# Design review: a minibinder for a LexA DNA-binding domain protein

The starting design is a helical, 94-residue minibinder that sits against a LexA repressor DNA-binding domain-containing protein from Bacillales.

Starting design: SEVERRALELGYTEEEFEELQDIIASIAHPLVFRGLASHEEVDREELRILREVFSDPRVRSFEDAKRAVRRKARRFVRRVRREARARGLPPPPQ

Target: MQIRSLQMRMEHTEQEIYEQIVKYMRKHHKAPTMRELSRLCTSVSSTSTIKAYLDRLKQKGMLHYEPKTPRSISLLKELPQAK

Computed backbone of the complex, before any changes:
């Protein structure tokens, strides 16, 4: 069924965005911009789409960011430490 | 991009253009997260909507452009949901 395939691709893209944020922060010691993420990710090329995935990751408690503040992404390591 | 260059020629700022894109994405991306569309389909529709709005002589201000993109994005969402129902796919929760 096409719905399951689309959901798996969406989840793959979400995971790629998260992993690229972690990788960028480890290497550069600052948050990436949306434009930098669009260039680093292979499964998404639109900054508006990246922002939609960031909102979803924020809703899941994996990160925080301010939509209109450059380089405002922060990882929420303290929240995921439960259990 | 060609659509962004057109927006700048019409007098929109880069920030205003990005806000128009963000409005469309916020309305349409729930389709992606519910598995009813790919984000590539949403990106293509975003470009189509922006081209239509930037070609419409009745759109004369940023406030007009915001209303127009919202209306067109909502129409796209309704169309996708209607087509999914016609194929027998379960409707998403309201």
């Amino acid at each position: 069924m096409q719905i399951r395939s689309l959901q798996m691709r969406m989840e793959h893209t979400e995971q790629e965005i998260y992993e690229q944020i972690v990788k960028y922060m480890r290497k550069h010691h600052k948050a990436p911009t949306m434009r930098e993420l669009s260039r680093l990710c292979t499964s998404v090329s639109s900054t508006s789409t990246i922002k939609a995935y960031l909102d979803r990751l924020k809703q899941k408690g994996m990160l925080h960011y301010e939509p209109k503040t450059p380089r405002s992404i922060s990882l929420l390591k303290e929240l995921p430490q439960a259990k | 991009s060609e659509v962004e260059r057109r927006a700048l020629e019409l007098g929109y700022t880069e920030e205003e253009f990005e806000e128009l894109q963000d409005i469309i994405a916020s309305i349409a991306h729930p389709l992606v997260f519910r598995g009813l569309a790919s984000h590539e389909e949403v990106d293509r529709e975003e470009l189509r909507i922006l081209r239509e709005v930037f070609s419409d002589p009745r759109v004369r201000s940023f406030e007009d452009a915001k209303r127009a993109v919202r209306r067109k994005a909502r129409r796209f969402v309704r169309r996708v949901r209607r087509e999914a129902r016609a194929r027998g796919l379960p409707p998403p929760p309201q």

From the binder's second helix, His29, Val32 and Phe33 cover a patch formed by target Met10, Thr49, Ala52, Tyr53 and Arg56, while Asp22 pairs with target Lys51. From its third helix, His39, Asp43 and Glu46 hydrogen-bond to the target around Thr49.

Every structure and binding effect here is a model's prediction, presumably a reasonable guess but never a measurement. Each round mutates the binder in the reference, the best design so far.

## Round 1: V32Y+S38V

Val32 rests on target Met10, and Ser38 grazes target Leu6. The modelled interaction gets far weaker, and the variant cannot be reliably placed. Tyrosine may be too large beside Met10, though the two mutations are not separated.

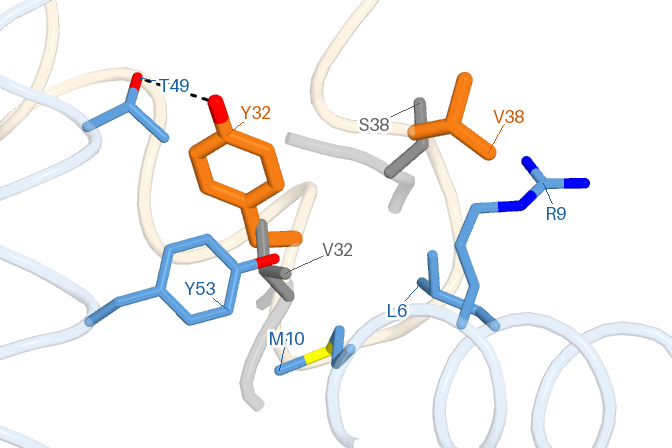
V32Y+S38V near target Leu6, Met10 and Tyr53, with old side chains gray, new ones orange and target residues blue. Dashes in these pictures mark polar contacts in a single prediction; the description keeps to bonds found in a majority of the models.

## Round 2: H39K+D43N

His39 lies against target Thr13 and Thr49 and hydrogen-bonds to Tyr53 and the Ser43 backbone. Binder Asp43 bonds to target Thr49. The pair is computed to be highly unfavorable, leaving no dependable binding mode. Lysine probably cannot reproduce the ring's bonding geometry, and asparagine is a weaker acceptor than aspartate.

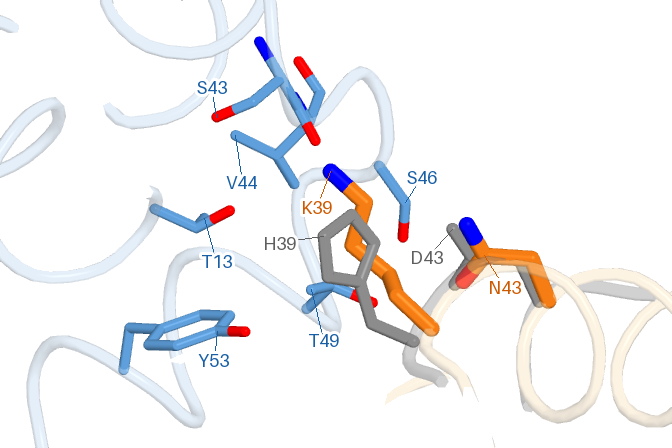
H39K+D43N overlaid on the reference pose, beside target Thr13, Ser43, Thr49 and Tyr53.

## Round 3: L36M+S38L

Both loop residues brush target Leu6, and Leu36 also just reaches target Ile3. Predicted affinity hardly changes, so the reference stays. Leu38 now lies against target Leu6 and Arg9, Met36 only skims Leu6, and binder Glu18 gains a salt bridge to target Lys51. The added contacts bring no evident net benefit.

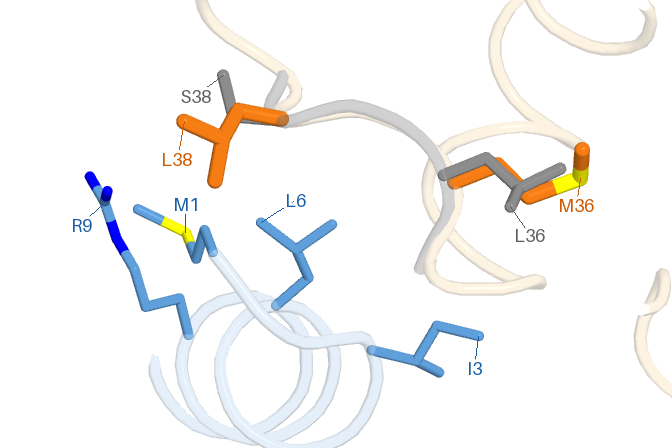
L36M+S38L beside target Ile3, Leu6 and Arg9.

## Round 4: F33Y+L89E

Phe33 nestles among target Met10, Ala52, Tyr53 and Arg56, whereas Leu89 has no lasting partner. This variant is predicted to bind far more weakly, and its placement is uncertain. A plausible cause is the cost of burying tyrosine's hydroxyl in a largely nonpolar site.

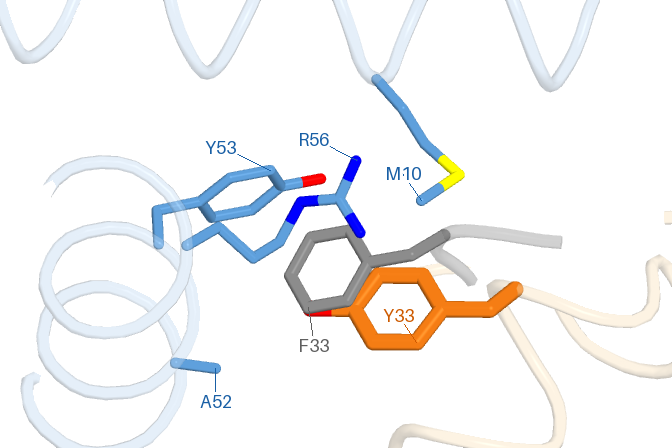
F33Y among target Met10, Ala52, Tyr53 and Arg56.

## Round 5: A25Q+F33R

Ala25 lightly meets target Ser48, and Phe33 occupies the site by target Tyr53. The mutations are expected to reduce affinity sharply, and no convincing complex forms. Arginine would bring positive charge close to target Arg56, while glutamine might crowd Ser48.

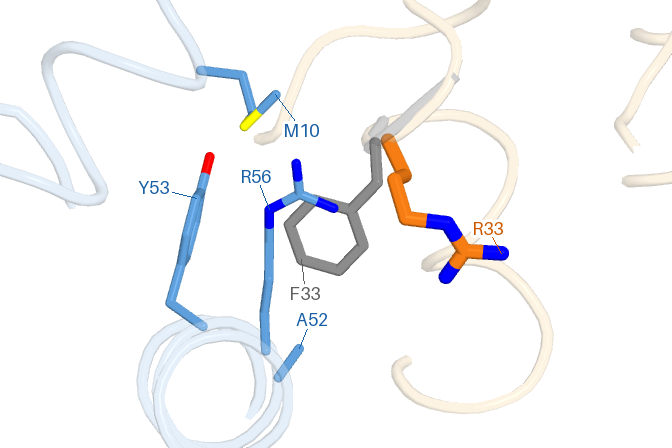
F33R laid onto the reference pose, with target Met10, Tyr53 and Arg56.

## Round 6: D22P+E46L

Asp22 forms a salt bridge with target Lys51, and Glu46 hydrogen-bonds to target Ser48. Replacing both makes the modelled interaction much weaker, with no settled orientation. Neither new side chain can make those polar bonds, and proline may also distort the binder's second helix.

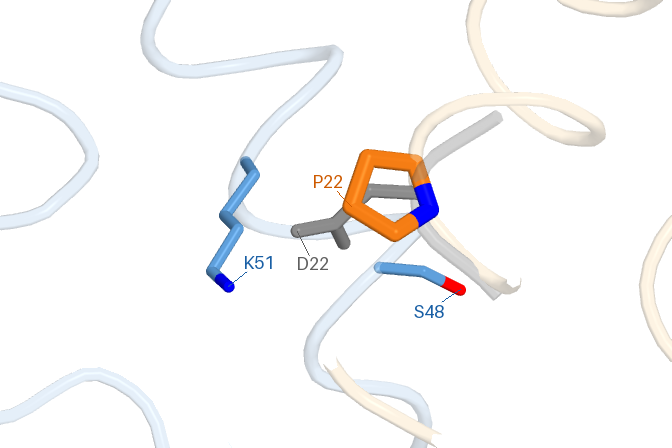
D22P superimposed on the reference pose, near target Ser48 and Lys51.

## Round 7: F33L+E46W

Phe33 fills the space between target Met10 and Ala52, while Glu46 bonds to target Ser48. Predicted binding is far weaker, and the new contacts cannot be trusted. Leucine may fill the site less well than a flat ring, or bulky tryptophan may suit the polar Ser48 poorly.

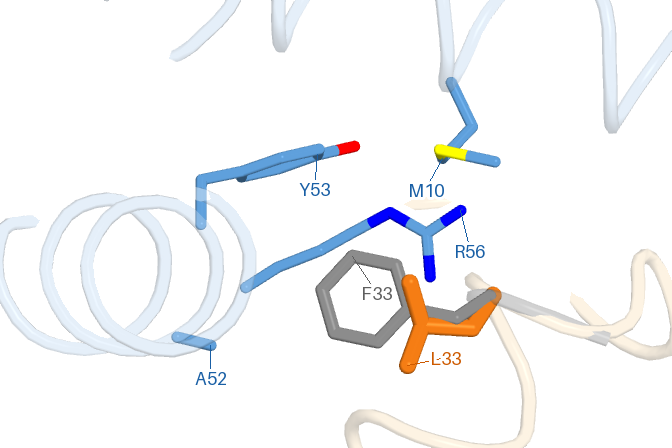
F33L overlaid on the reference pose, among target Met10, Ala52 and Tyr53.

## Round 8: F33I+L89F

Phe33 lies against target Tyr53 and its neighbors, while Leu89 makes no consistent contact. The combination is computed to be strongly unfavorable and yields no reliable arrangement. Isoleucine's branched shape probably cannot stand in for the ring, suggesting that hydrophobicity alone is insufficient here.

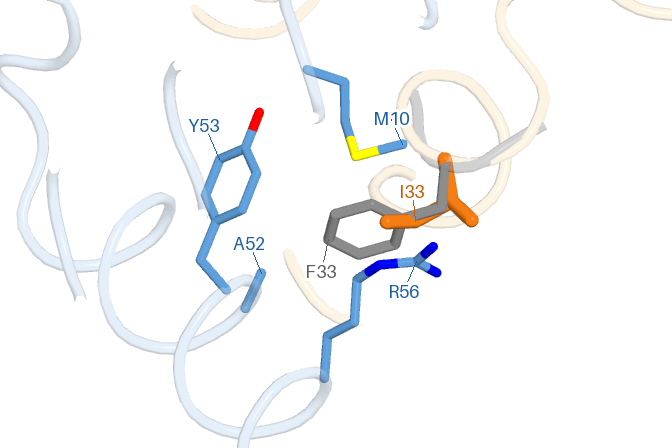
F33I placed on the reference pose, with target Met10, Ala52 and Tyr53.

## Round 9: S38P+P90E

Ser38 only skims target Leu6, and Pro90 has no stable contact. The variant is predicted to bind more tightly and becomes the reference. Pro38 settles onto Leu6, binder Glu40 gains a salt bridge with target Arg9, and Glu90 finds no regular partner. Proline may stiffen the loop leading into the third helix, although Glu90 could also contribute.

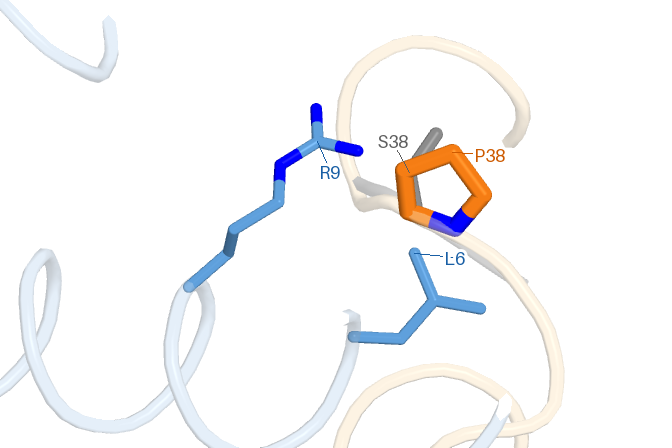
S38P beside target Leu6 and Arg9.

## Round 10: V32W+A37I

Val32 contacts target Met10, and Ala37 sits at the edge of target Leu6. A large loss of affinity is expected, and the binder has no well-defined position. As with tyrosine earlier, a large aromatic side chain at position 32 probably lacks room.

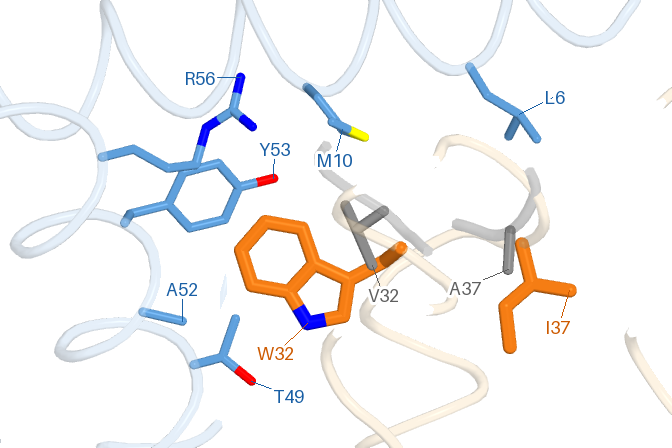
V32W+A37I near target Leu6, Met10 and Tyr53.

## Round 11: A37W+D43E

Ala37 grazes target Leu6, and Asp43 hydrogen-bonds to target Thr49. The modelled interaction gets weaker. Trp37 still only grazes Leu6. Glu43 rests on Thr49 and bonds to target Ser45, Ser46 and Thr49, but binder His39 loses the packing it has on target Val44 in the reference. The longer acid may gain its bonds at the expense of the neighboring fit.

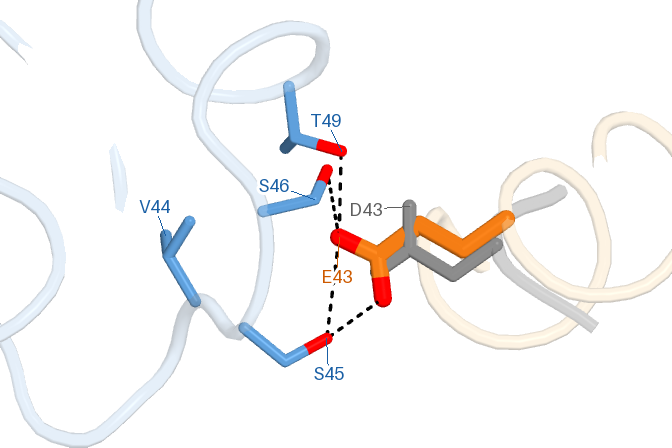
D43E with target Val44, Ser45, Ser46 and Thr49.

## Round 12: H29F+E40D

His29 covers target Thr49 and Ala52, hydrogen-bonding to the former, and Glu40 pairs with target Arg9. Computed affinity is about the same, and the reference is kept. Phe29 retains the packing without the bond, and Asp40 loses the salt bridge. Binder Asp43 gains a bond to target Ser46, while His39 slips off target Val44. Both lost polar contacts seem dispensable, unless gains offset them.

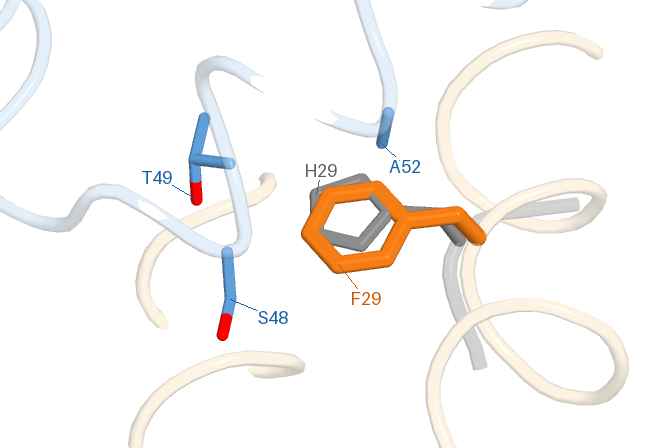
H29F beside target Ser48, Thr49 and Ala52.

## Round 13: R34K+A37E

Arg34 has glancing contact with target Ile3 and Gln7, as Ala37 does with target Leu6. Together the mutations are expected to reduce affinity. Those light contacts persist, while binder Glu18 pairs with target Lys51 and Asp43 bonds to target Ser46. The contacts do not explain the decline.

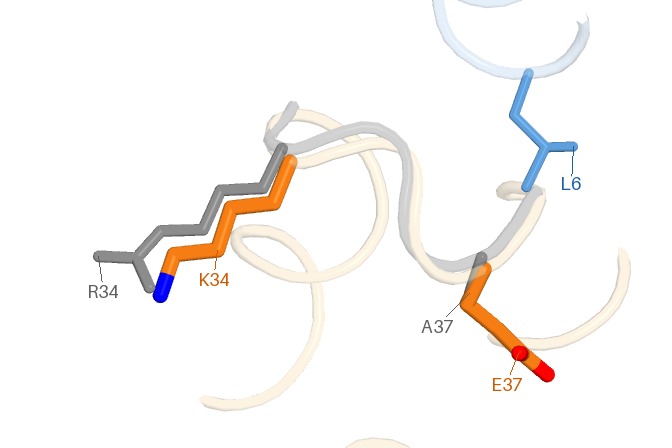
R34K+A37E near target Leu6.

## Round 14: E18W+H39W

Glu18 has no steady partner. His39 fits against target Thr13, Val44 and Thr49 while bonding to Ser43 and Tyr53. The variant is predicted to bind much more weakly, without a credible docked position. Tryptophan likely overfills the histidine's site and cannot match its hydrogen bonding.

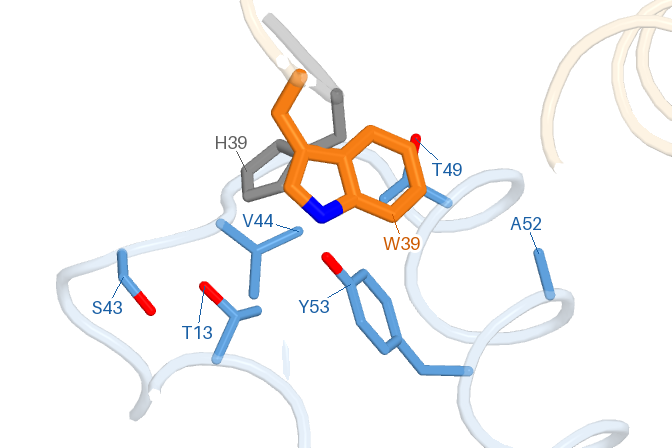
H39W laid onto the reference pose, among target Thr13, Ser43, Val44 and Tyr53.

## Round 15: V32I+E40M

Val32 leans on target Met10, and Glu40 bridges to target Arg9. This pair is computed to be very unfavorable, and the complex is left unresolved. Since losing that bridge is tolerated in round 12, isoleucine's extra carbon may be the problem, though Met40 cannot be ruled out.

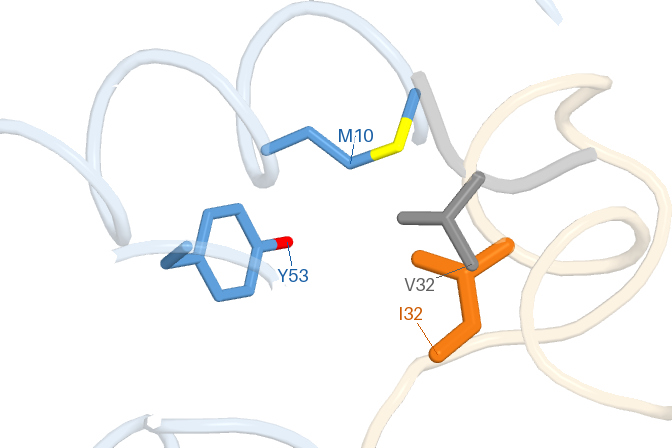
V32I next to target Met10 and Tyr53.

## Round 16: I23E+A37I

Ile23 makes no sustained contact, and Ala37 just reaches target Leu6. The modelled interaction gets stronger, and both mutations are carried forward. Glu23 has no regular partner and Ile37 still only brushes Leu6, so the contacts leave the gain unexplained. That A37I is tolerated here points to V32W as the main liability in round 10.

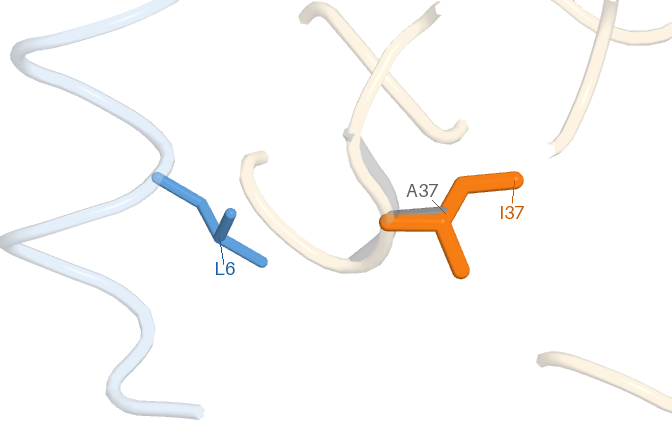
A37I beside target Leu6.

## Round 17: H29M+L89I

His29 bonds to target Thr49 and lies over it and Ala52. In the current reference, Leu89 rests on target Ile3. The pair is expected to enhance affinity and is kept. Met29 gives up the hydrogen bond but extends its packing to target Tyr53, and Ile89 contacts target Met1 as well as Ile3. Broader nonpolar contact at either site could account for the gain.

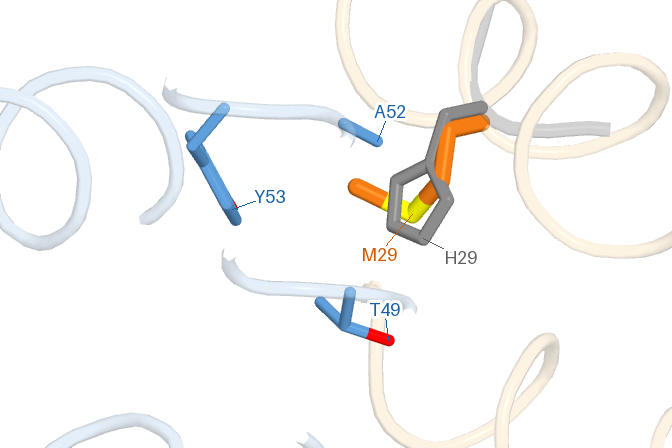
H29M with target Thr49, Ala52 and Tyr53.

## The final design: I23E+H29M+A37I+S38P+L89I+P90E

The best design combines rounds 9, 16 and 17. It is predicted to bind far more tightly than the start, with a confidently modelled interface.

Final design: SEVERRALELGYTEEEFEELQDEIASIAMPLVFRGLIPHEEVDREELRILREVFSDPRVRSFEDAKRAVRRKARRFVRRVRREARARGIEPPPQ

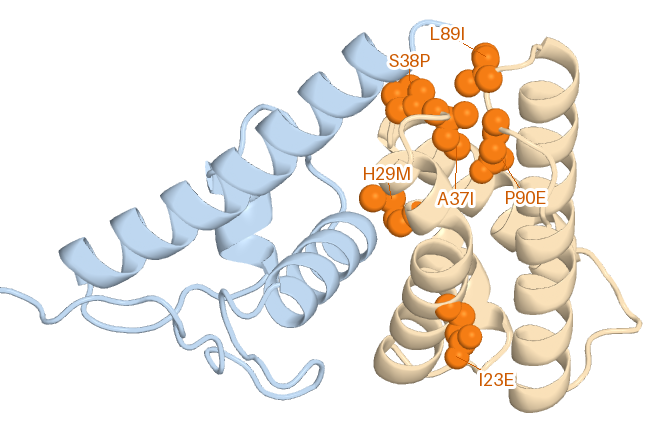
The final complex, with the target pale blue, the binder pale orange and side chains that differ from the start as orange spheres.

## What this target wants from a binder

The predictions favor a closely fitted nonpolar face on the binder's second helix: phenylalanine at 33 among target Met10, Ala52, Tyr53 and Arg56, compact valine at 32 against Met10, and flexible methionine at 29 across Thr49, Ala52 and Tyr53.

Beside that face, they favor keeping the polar contacts: His39 to target Ser43 and Tyr53, Asp43 to target Thr49, Glu46 to target Ser48, and Asp22 to target Lys51. At the rim, Pro38 and Ile89 suit the target's nonpolar N-terminal residues, while the salt bridge from Glu40 appears less important.

The predictions disfavor variants that replace Phe33 or His39, enlarge Val32, or put proline at 22 and a hydrophobic residue at 46. Because every mutation is tested with a partner, these preferences remain inferences. Extra hydrogen bonds or salt bridges do not reliably improve predicted binding, and preserving the central fit appears to matter more.